Side-chain recognition of a Proteus mirabilis repeat protein by an antibody Fv

The target, a tetratricopeptide repeat protein from Proteus mirabilis or possibly one domain of it: VKQDYHNAFLWSQKAAEQGEALAQLRLGNLYYDGQGVKQDYHNAFLWTQKAAEQGEALAQLRLGNLYYDGQGVKQDYHNAFLWFQKAAE

The starting Fv: VH: QVQLQQSGAELVKPGASVKLSCTPSGFTIIFFVIQWVKQRPEQGLEWIGRIILLSLSTKYDPKFQGKATITADTSSNTAYLQLSSLTSEDTAVYYCASRWLDPETDGIYEYWGQGTTVTVSS VL: DIEMTQSPSSLGVSVGEKVTMSCKSSQNLFSSSYNKNLLAWYQQKPGQSPKLLIYWASTRYSGVPDRFTGTGSGTDFTLTISSVKAEDLAVYYCQQYYDVILTFGAGTKLELK

Folding the sequences together gives this model.
């Protein structure tokens, strides 16, 4: 089970580094939850941002949450609501 | 025009649970964060927590961890506050409120429900 | 949690008087992201829900009369009513929304003499 999470992290990392938006979101989620990798909100923010900038709606929603709560990024309601709006289009 | 409609008054026994509802009208999900606020008789306002309706993400004041559970049904745009293991300390009016920040103007839009009275009687 | 301290707890006033009330926070509420102080003022009349009066410390909410003025920055904030009307009798609360856990002050009750 723990080895399965670490393998999932490694595969997600490979795909995310190649620019795959869903893999970037998945990598962001693994960092956020600390699954297969030590929990790290800063890296969760960075990888989620990459996916959101590629238009991935779920990543835009999560990026909004990260800004709203200041997780891995300075808290910012302005950016939070901007990304929530983008996610809902 | 945005309105927040809250469920009706509750008279409940100690040890029970209650689930209160808050339903926005004229509201799109993108624009609302629903907050819950407690006010005991002749007392001040206590922030309980909030839910982001679009994402269902929640945050609570630590004082309400284990007491309050905030949920939502995105299909009906209804937020809920569940209070568990009720005691006389839970007798209060419970308000929901919504807030939206316009990202272009930084203007805030905020609306409050009418409040729901919960009375815990022995 | 950020503690919010309001003073005085109550004020007796006559219609037409200028009144001020204080709100102090345990932490600086200024956000460089917004270039604003994340402080709000609320009015609650007997039997009614709270109503937002001021946000960003000094911006009046839509429909709020210009006799209500918010000032201050950092940790010290003031709400001023330039000429009190009978309809202004209420409890006034400050609230910080700088932190993810929001907190209210204990309130200042405005009463007729």
């Amino acid at each position: 089970v723990k080895q399965d999470y670490h393998n999932a992290f490694l595969w997600s990392q490979k795909a995310a580094e190649q620019g795959e938006a869903l893999a970037q979101l998945r990598l962001g989620n693994l960092y956020y939850d600390g699954q297969g990798v030590k929990q790290d909100y800063h890296n969760a923010f960075l990888w989620t941002q990459k996916a959101a900038e590629q238009g991935e709606a779920l990543a835009q929603l999560r990026l909004g949450n990260l800004y709203y709560d200041g997780q891995g990024v300075k808290q910012d309601y302005h950016n939070a609501f901007l990304w929530f709006q983008k996610a809902a289009e | 025009q945005v309105q927040l409609q809250q469920s009706g008054a509750e008279l409940v026994k100690p040890g029970a649970s209650v689930k209160l509802s808050c339903t926005p009208s004229g509201f799109t999900i993108i624009f609302f964060v629903i907050q819950w606020v407690k006010q005991r008789p002749e007392q001040g306002l206590e922030w309980i927590g909030r839910i982001i309706l679009l994402s269902l993400s929640t945050k609570y004041d630590p004082k309400f961890q284990g007491k309050a559970t905030i949920t939502a049904d995105t299909s009906s745009n209804t937020a809920y506050l569940q209070l568990s293991s009720l005691t006389s300390e839970d007798t209060a009016v419970y308000y929901c409120a919504s807030r939206w920040l316009d990202p272009e103007t930084d203007g805030i839009y905020e609306y409050w429900g009418q409040g729901t009275t919960v009375t815990v009687s022995s | 949690d950020i503690e919010m301290t309001q003073s005085p707890s109550s004020l007796g006033v006559s219609v037409g008087e200028k009144v001020t009330m204080s709100c102090k926070s345990s932490q600086n509420l200024f956000s460089s992201s917004y270039n604003k102080n994340l402080l709000a003022w609320y009015q609650q009349k007997p039997g009614q829900s709270p109503k937002l009066l001021i946000y960003w410390a000094s911006t009046r909410y839509s429909g709020v009369p210009d006799r209500f003025t918010g000032t201050g920055s950092g940790t010290d904030f003031t709400l001023t009513i330039s000429s009190v009307k009978a309809e202004d009798l209420a409890v006034y609360y400050c609230q910080q929304y700088y932190d993810v856990i929001l907190t209210f002050g204990a309130g200042t009750k405005l009463e007729l003499k």

The site spanned a helical face and an adjoining loop. On the helices, Leu61, Tyr68, Tyr77, Phe81, Leu82, Phe84 and Ala88 offered nonpolar surface, interspersed with polar Asn65, Asp69, His78 and Gln85. The loop contributed Lys74, Gln75 and Asp76. All structures and binding effects described here were computed, and none was measured.

Binder residues are marked VH or VL, and unmarked residues belong to the target. Numbering is sequential along each chain and follows no antibody scheme. Each step altered the template, meaning the best design up to that point, which was initially the starting Fv.

Step 1. VH Val33→Pro changed a CDR-H1 residue that rested against Tyr68 and Phe81. The prediction marked it as a likely setback, and the variant could not be placed reliably on the target. Proline lacks a backbone NH and restricts the main chain, so it may have distorted the support for a small side chain fitted against aromatic rings.

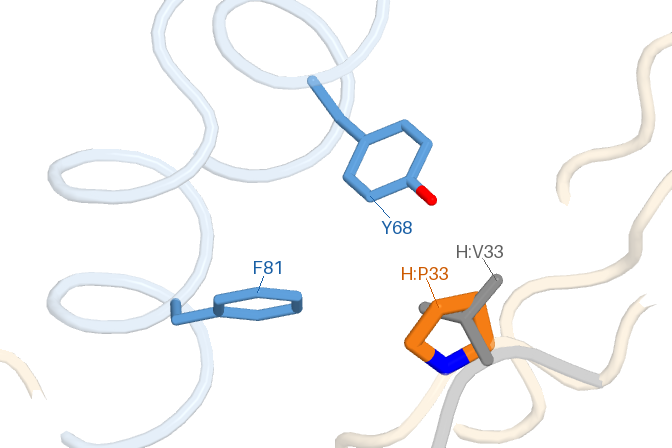
VH Val33→Pro near Tyr68 and Phe81, with the old side chain in gray, the new one in orange and target residues in blue. These views use one predicted model apiece and draw its polar contacts as dashes; the text goes by what most predictions agree on, which may be fewer bonds.

Step 2. VH Arg50→Trp and VH Ser57→Ala were made together in CDR-H2. The arginine had lain against Tyr68 and formed a salt bridge with Asp69, while the serine only grazed Asn65 and Asp69. According to the prediction, the pair made the binder worse at holding the target. No dependable binding geometry emerged. Tryptophan cannot supply the charge that paired with Asp69, a plausible cause, although the two changes were not separated.

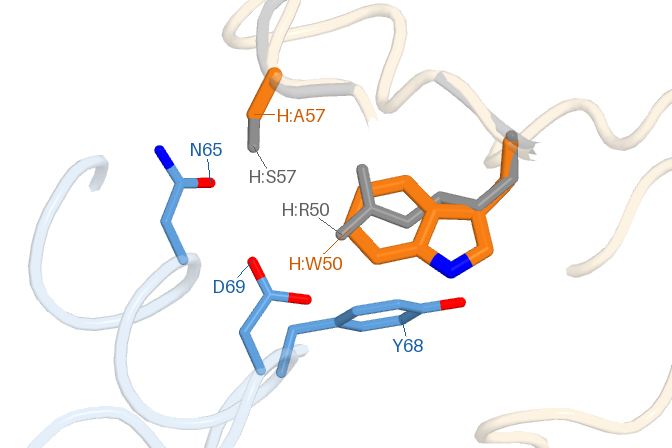
VH Arg50→Trp and VH Ser57→Ala, overlaid on the template's pose, with Asn65, Tyr68 and Asp69.

Step 3. VH Arg50→Ala alone reduced the partner of Tyr68 and Asp69 to a methyl group. When it was introduced, the modelled complex was weaker, and its arrangement was uncertain. Since alanine adds no bulk, crowding was an unlikely explanation. The arginine itself appeared to matter, presumably for both its charge and its reach along the tyrosine ring.

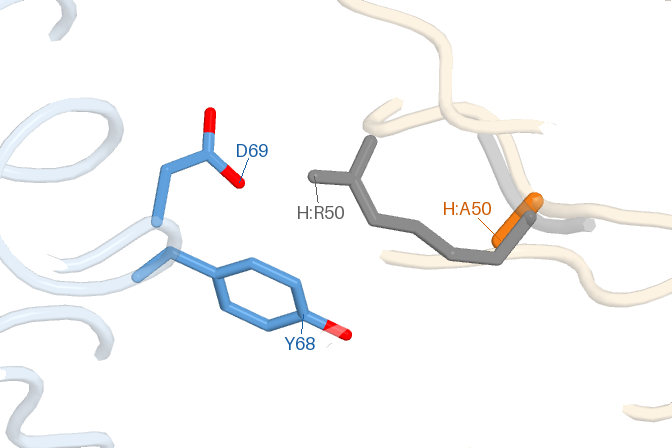
VH Arg50→Ala beside Tyr68 and Asp69.

Step 4. VL Tyr34→Thr in CDR-L1 was combined with VL Tyr97→Leu in CDR-L3. The first tyrosine had covered Asp76, Tyr77 and His78 and hydrogen-bonded to the backbone of the latter two. The second had used its own backbone to bond with Tyr77. The variant's predicted interaction lost strength against the template, with no well-defined pose. The grip around Tyr77 may have loosened, but neither change could be blamed individually.

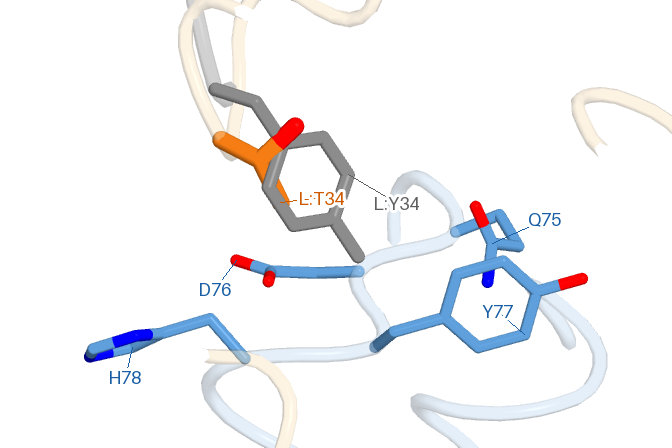
VL Tyr34→Thr, overlaid on the template's pose, with Gln75, Asp76, Tyr77 and His78.

Step 5. VH Ser55→Arg put a long cation in place of the CDR-H2 hydroxyl that hydrogen-bonded to Asn65. This was a likely setback in the model, which found no convincing way to seat the variant. Arginine can also donate hydrogen bonds, but it was probably too long to do so where serine had sat close against the helix.

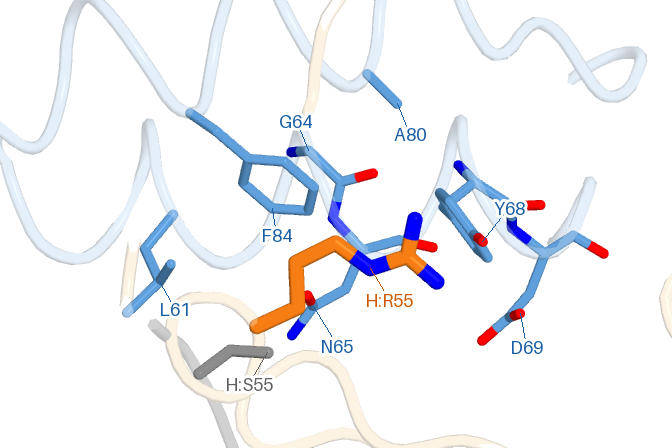
VH Ser55→Arg, overlaid on the template's pose, among Leu61, Gly64, Asn65, Tyr68, Asp69, Ala80 and Phe84.

Step 6. VL Tyr34→Lys exchanged the ring lying over Asp76, Tyr77 and His78 for a flexible, charged chain. By the prediction, it left the binder less able to hold the target, and the new contacts could not be established. The nearby Asp76 was evidently not enough to favor a cation. Lysine may have been a poor substitute in meeting the target's backbone.

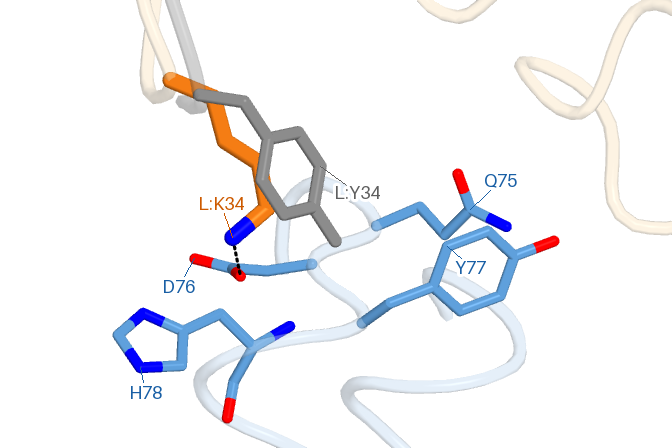
VL Tyr34→Lys beside Gln75, Asp76, Tyr77 and His78.

Step 7. VH Leu54→Val and VH Ser55→Ile altered neighbors in CDR-H2, the leucine in contact with Leu61 and Phe84 and the serine bonded to Asn65. With both introduced, the computed complex was weaker and its geometry unresolved. Valine has less reach than leucine, and isoleucine adds bulk with no hydroxyl, so either could have contributed.

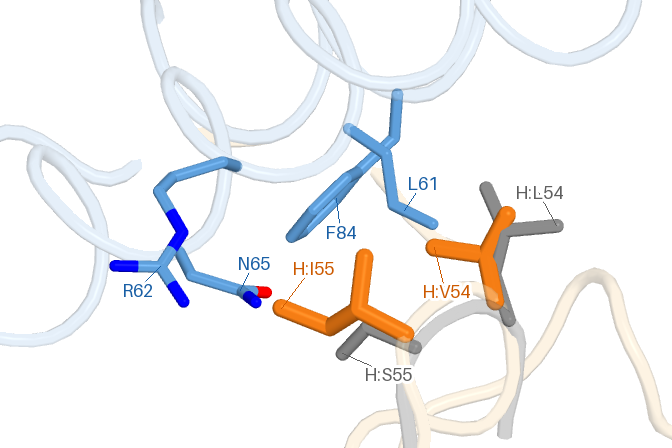
VH Leu54→Val and VH Ser55→Ile, overlaid on the template's pose, with Leu61, Arg62, Asn65 and Phe84.

Step 8. VH Arg50→Ile and VL Tyr34→Arg replaced, respectively, the partner of Tyr68 and Asp69 and the ring over Asp76, Tyr77 and His78. The modelled interaction lost strength relative to the template, and no trustworthy pose was obtained. The pair repeated two features already tested singly, removal of the VH arginine and a long cation at VL position 34, and either might account for the loss.

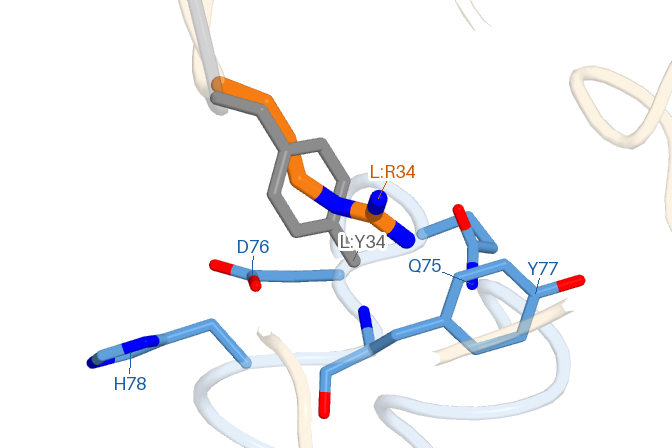
VL Tyr34→Arg, overlaid on the template's pose, with Gln75, Asp76, Tyr77 and His78.

Step 9. VH Phe31→Met in CDR-H1 accompanied VL Leu38→Pro in CDR-L1. The phenylalanine had only brushed Phe81 and Gln85, and the leucine Gln75. The pair was predicted to be about a wash, and the template was kept. The flexible methionine settled against Tyr68, Phe81 and Phe84, whereas the proline made no lasting contact and VH Leu101 drew away from His78. Gains and losses may have cancelled.

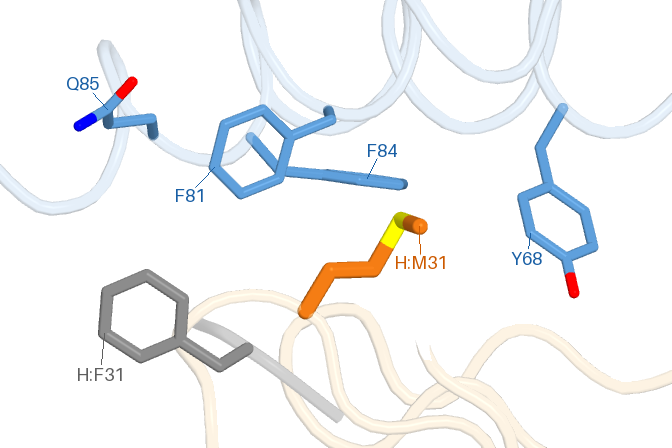
VH Phe31→Met with Tyr68, Phe81, Phe84 and Gln85.

Step 10. VH Ser55→Tyr moved the hydroxyl that had bonded to Asn65 onto the end of an aromatic ring. According to the prediction, the binder became worse at holding the target, with no clear docking arrangement. Arginine, isoleucine and tyrosine differ in chemistry but are all larger than serine, which suggested that space at this position was limited.

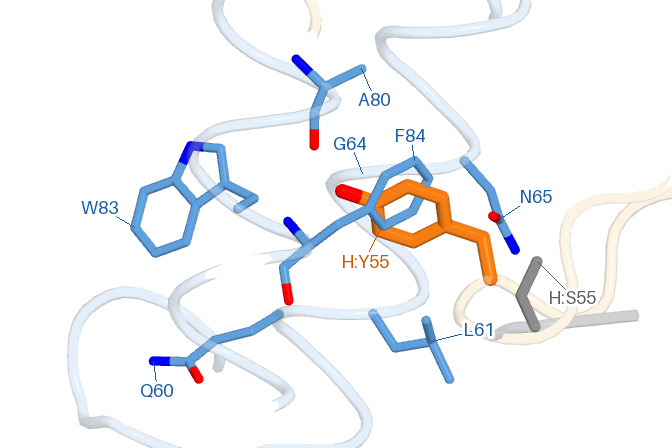
VH Ser55→Tyr, overlaid on the template's pose, among Gln60, Leu61, Gly64, Asn65, Ala80, Trp83 and Phe84.

Step 11. VL Tyr34→Asn placed a short amide where the ring had met Asp76, Tyr77 and His78. When it was introduced, the predicted complex was much tighter, and the variant became the template. The asparagine kept the contact with Asp76 and the hydrogen bond to the Tyr77 backbone, gave up His78, and gained a hydrogen bond to Gln75. VL Leu38 and VL Tyr97 now packed against Tyr77, although VH Leu101 lost touch with His78. The compact amide probably let the light chain close in while still satisfying the backbone. Lysine and arginine would be too long for this, and threonine, tested only in a pair, lacks the amide.

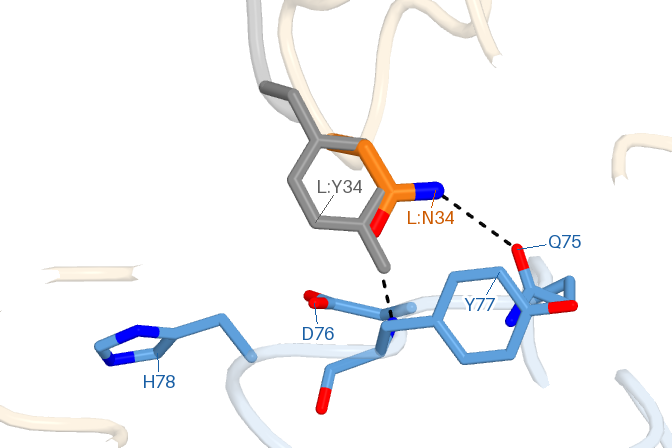
VL Tyr34→Asn beside Gln75, Asp76, Tyr77 and His78.

Step 12. VH Ile30→Pro in CDR-H1 was paired with VH Glu104→Asp in CDR-H3. In the new template, neither original residue touched the target consistently. The variant's computed interaction gained strength over the template, and both changes were carried forward. The proline lay against Ala88, a contact the isoleucine had made in the starting Fv, while the aspartate had no stable partner on the target. Proline may have steadied its loop, but an indirect effect of the aspartate could not be excluded.

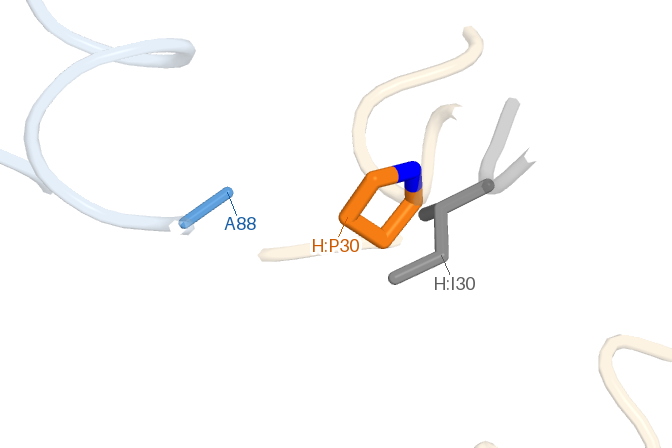
VH Ile30→Pro next to Ala88.

Step 13. VH Asp106→Gly removed the CDR-H3 side chain that hydrogen-bonded to His78, and VL Leu102→Lys changed a CDR-L3 residue with no regular target contact. The prediction made the pair a likely setback. The glycine held nothing, though the lysine bonded to Tyr77. VH Leu101 regained His78 and VH Pro103 reached Gln85, while VH Phe31 lost Phe81. The added contacts apparently did not repay those surrendered.

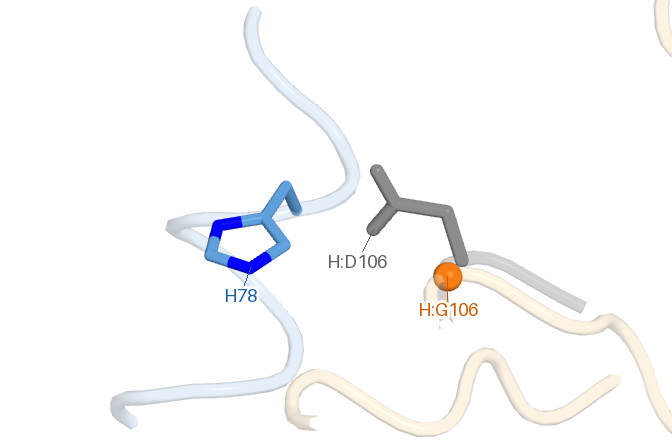
VH Asp106→Gly near His78.

Step 14. VH Ser57→Asn enlarged a CDR-H2 residue that lay just within reach of Asn65. According to the prediction, it made the binder far worse at holding the target. Yet the new asparagine packed against Asn65, and VH Lys59 against Asp69, so the contacts did not explain the loss. An amide may have been confined there without a good hydrogen-bond partner.

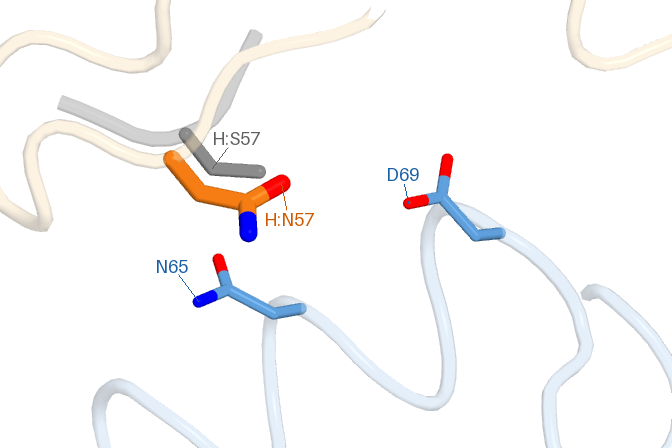
VH Ser57→Asn with Asn65 and Asp69.

Step 15. VH Asp106→Gly was made alone, again deleting the partner of His78. The modelled complex was much weaker. The glycine made no persistent contact, and the only gain was VH Phe31 touching Ala88. This isolated the value of the aspartate, which probably lay in its hydrogen bond, although glycine may also have loosened CDR-H3.

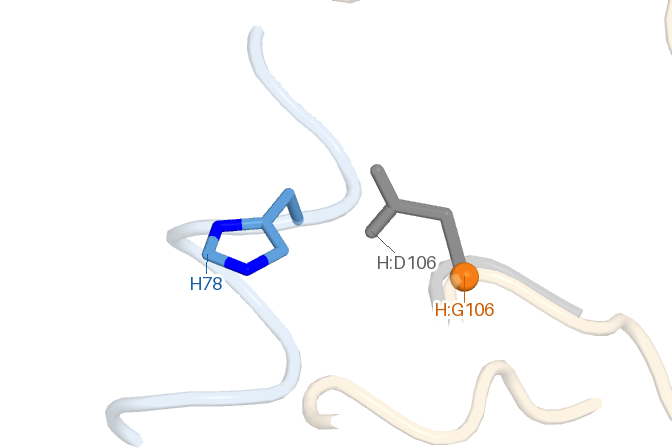
VH Asp106→Gly and the target's His78.

Step 16. VH Ser57→Asn and VH Asp106→Gly were combined, replacing the serine near Asn65 and the aspartate bonded to His78. The predicted interaction lost strength against the template, though less sharply than with either change alone. The asparagine again lay against Asn65, and the glycine left His78 without its former bond. The contacts did not reveal why the penalties failed to add.

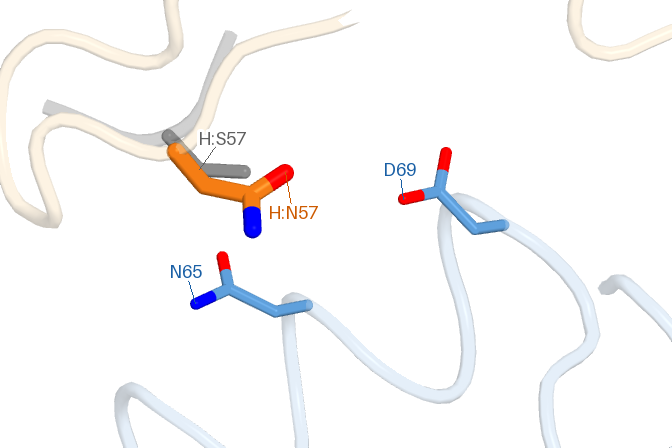
VH Ser57→Asn with Asn65 and Asp69.

The best design overall was the template from step 12, carrying VL Tyr34→Asn, VH Ile30→Pro and VH Glu104→Asp. It was predicted to bind far better than the starting Fv, with moderate confidence in the modelled interface.

Its sequence: VH: QVQLQQSGAELVKPGASVKLSCTPSGFTIPFFVIQWVKQRPEQGLEWIGRIILLSLSTKYDPKFQGKATITADTSSNTAYLQLSSLTSEDTAVYYCASRWLDPDTDGIYEYWGQGTTVTVSS VL: DIEMTQSPSSLGVSVGEKVTMSCKSSQNLFSSSNNKNLLAWYQQKPGQSPKLLIYWASTRYSGVPDRFTGTGSGTDFTLTISSVKAEDLAVYYCQQYYDVILTFGAGTKLELK

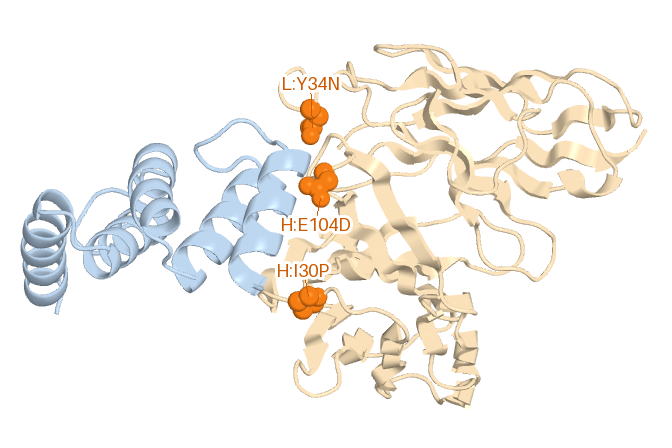
The whole final complex, with the target in pale blue, the binder in pale orange and side chains that differ from the start as orange spheres.

The predictions favored a nonpolar core surrounded by closely fitted polar groups. VH Phe31, VH Val33, VH Ile52, VH Trp100, VH Leu101 and VH Pro103 together covered the aromatic surface of Tyr68, Tyr77, Phe81 and Phe84. VH Leu54 met Leu61, and VH Pro30 met Ala88 at the edge. Around this core, the preferred partners were an arginine at VH 50 for Asp69 and Tyr68, a small hydroxyl at VH 55 for Asn65, and a carboxylate at VH 106 for His78. At VL 34 the preference was for a short neutral amide bonding to Gln75 and the Tyr77 backbone, with VL Leu38 and VL Tyr97 packed against that tyrosine.

The predictions disfavored proline at VH 33, loss of the arginine at VH 50, bulk at VH 55, asparagine at VH 57, glycine at VH 106 and long cations at VL 34. Added contact alone was a poor guide, and the favored side chains were those whose size and hydrogen bonding suited the space.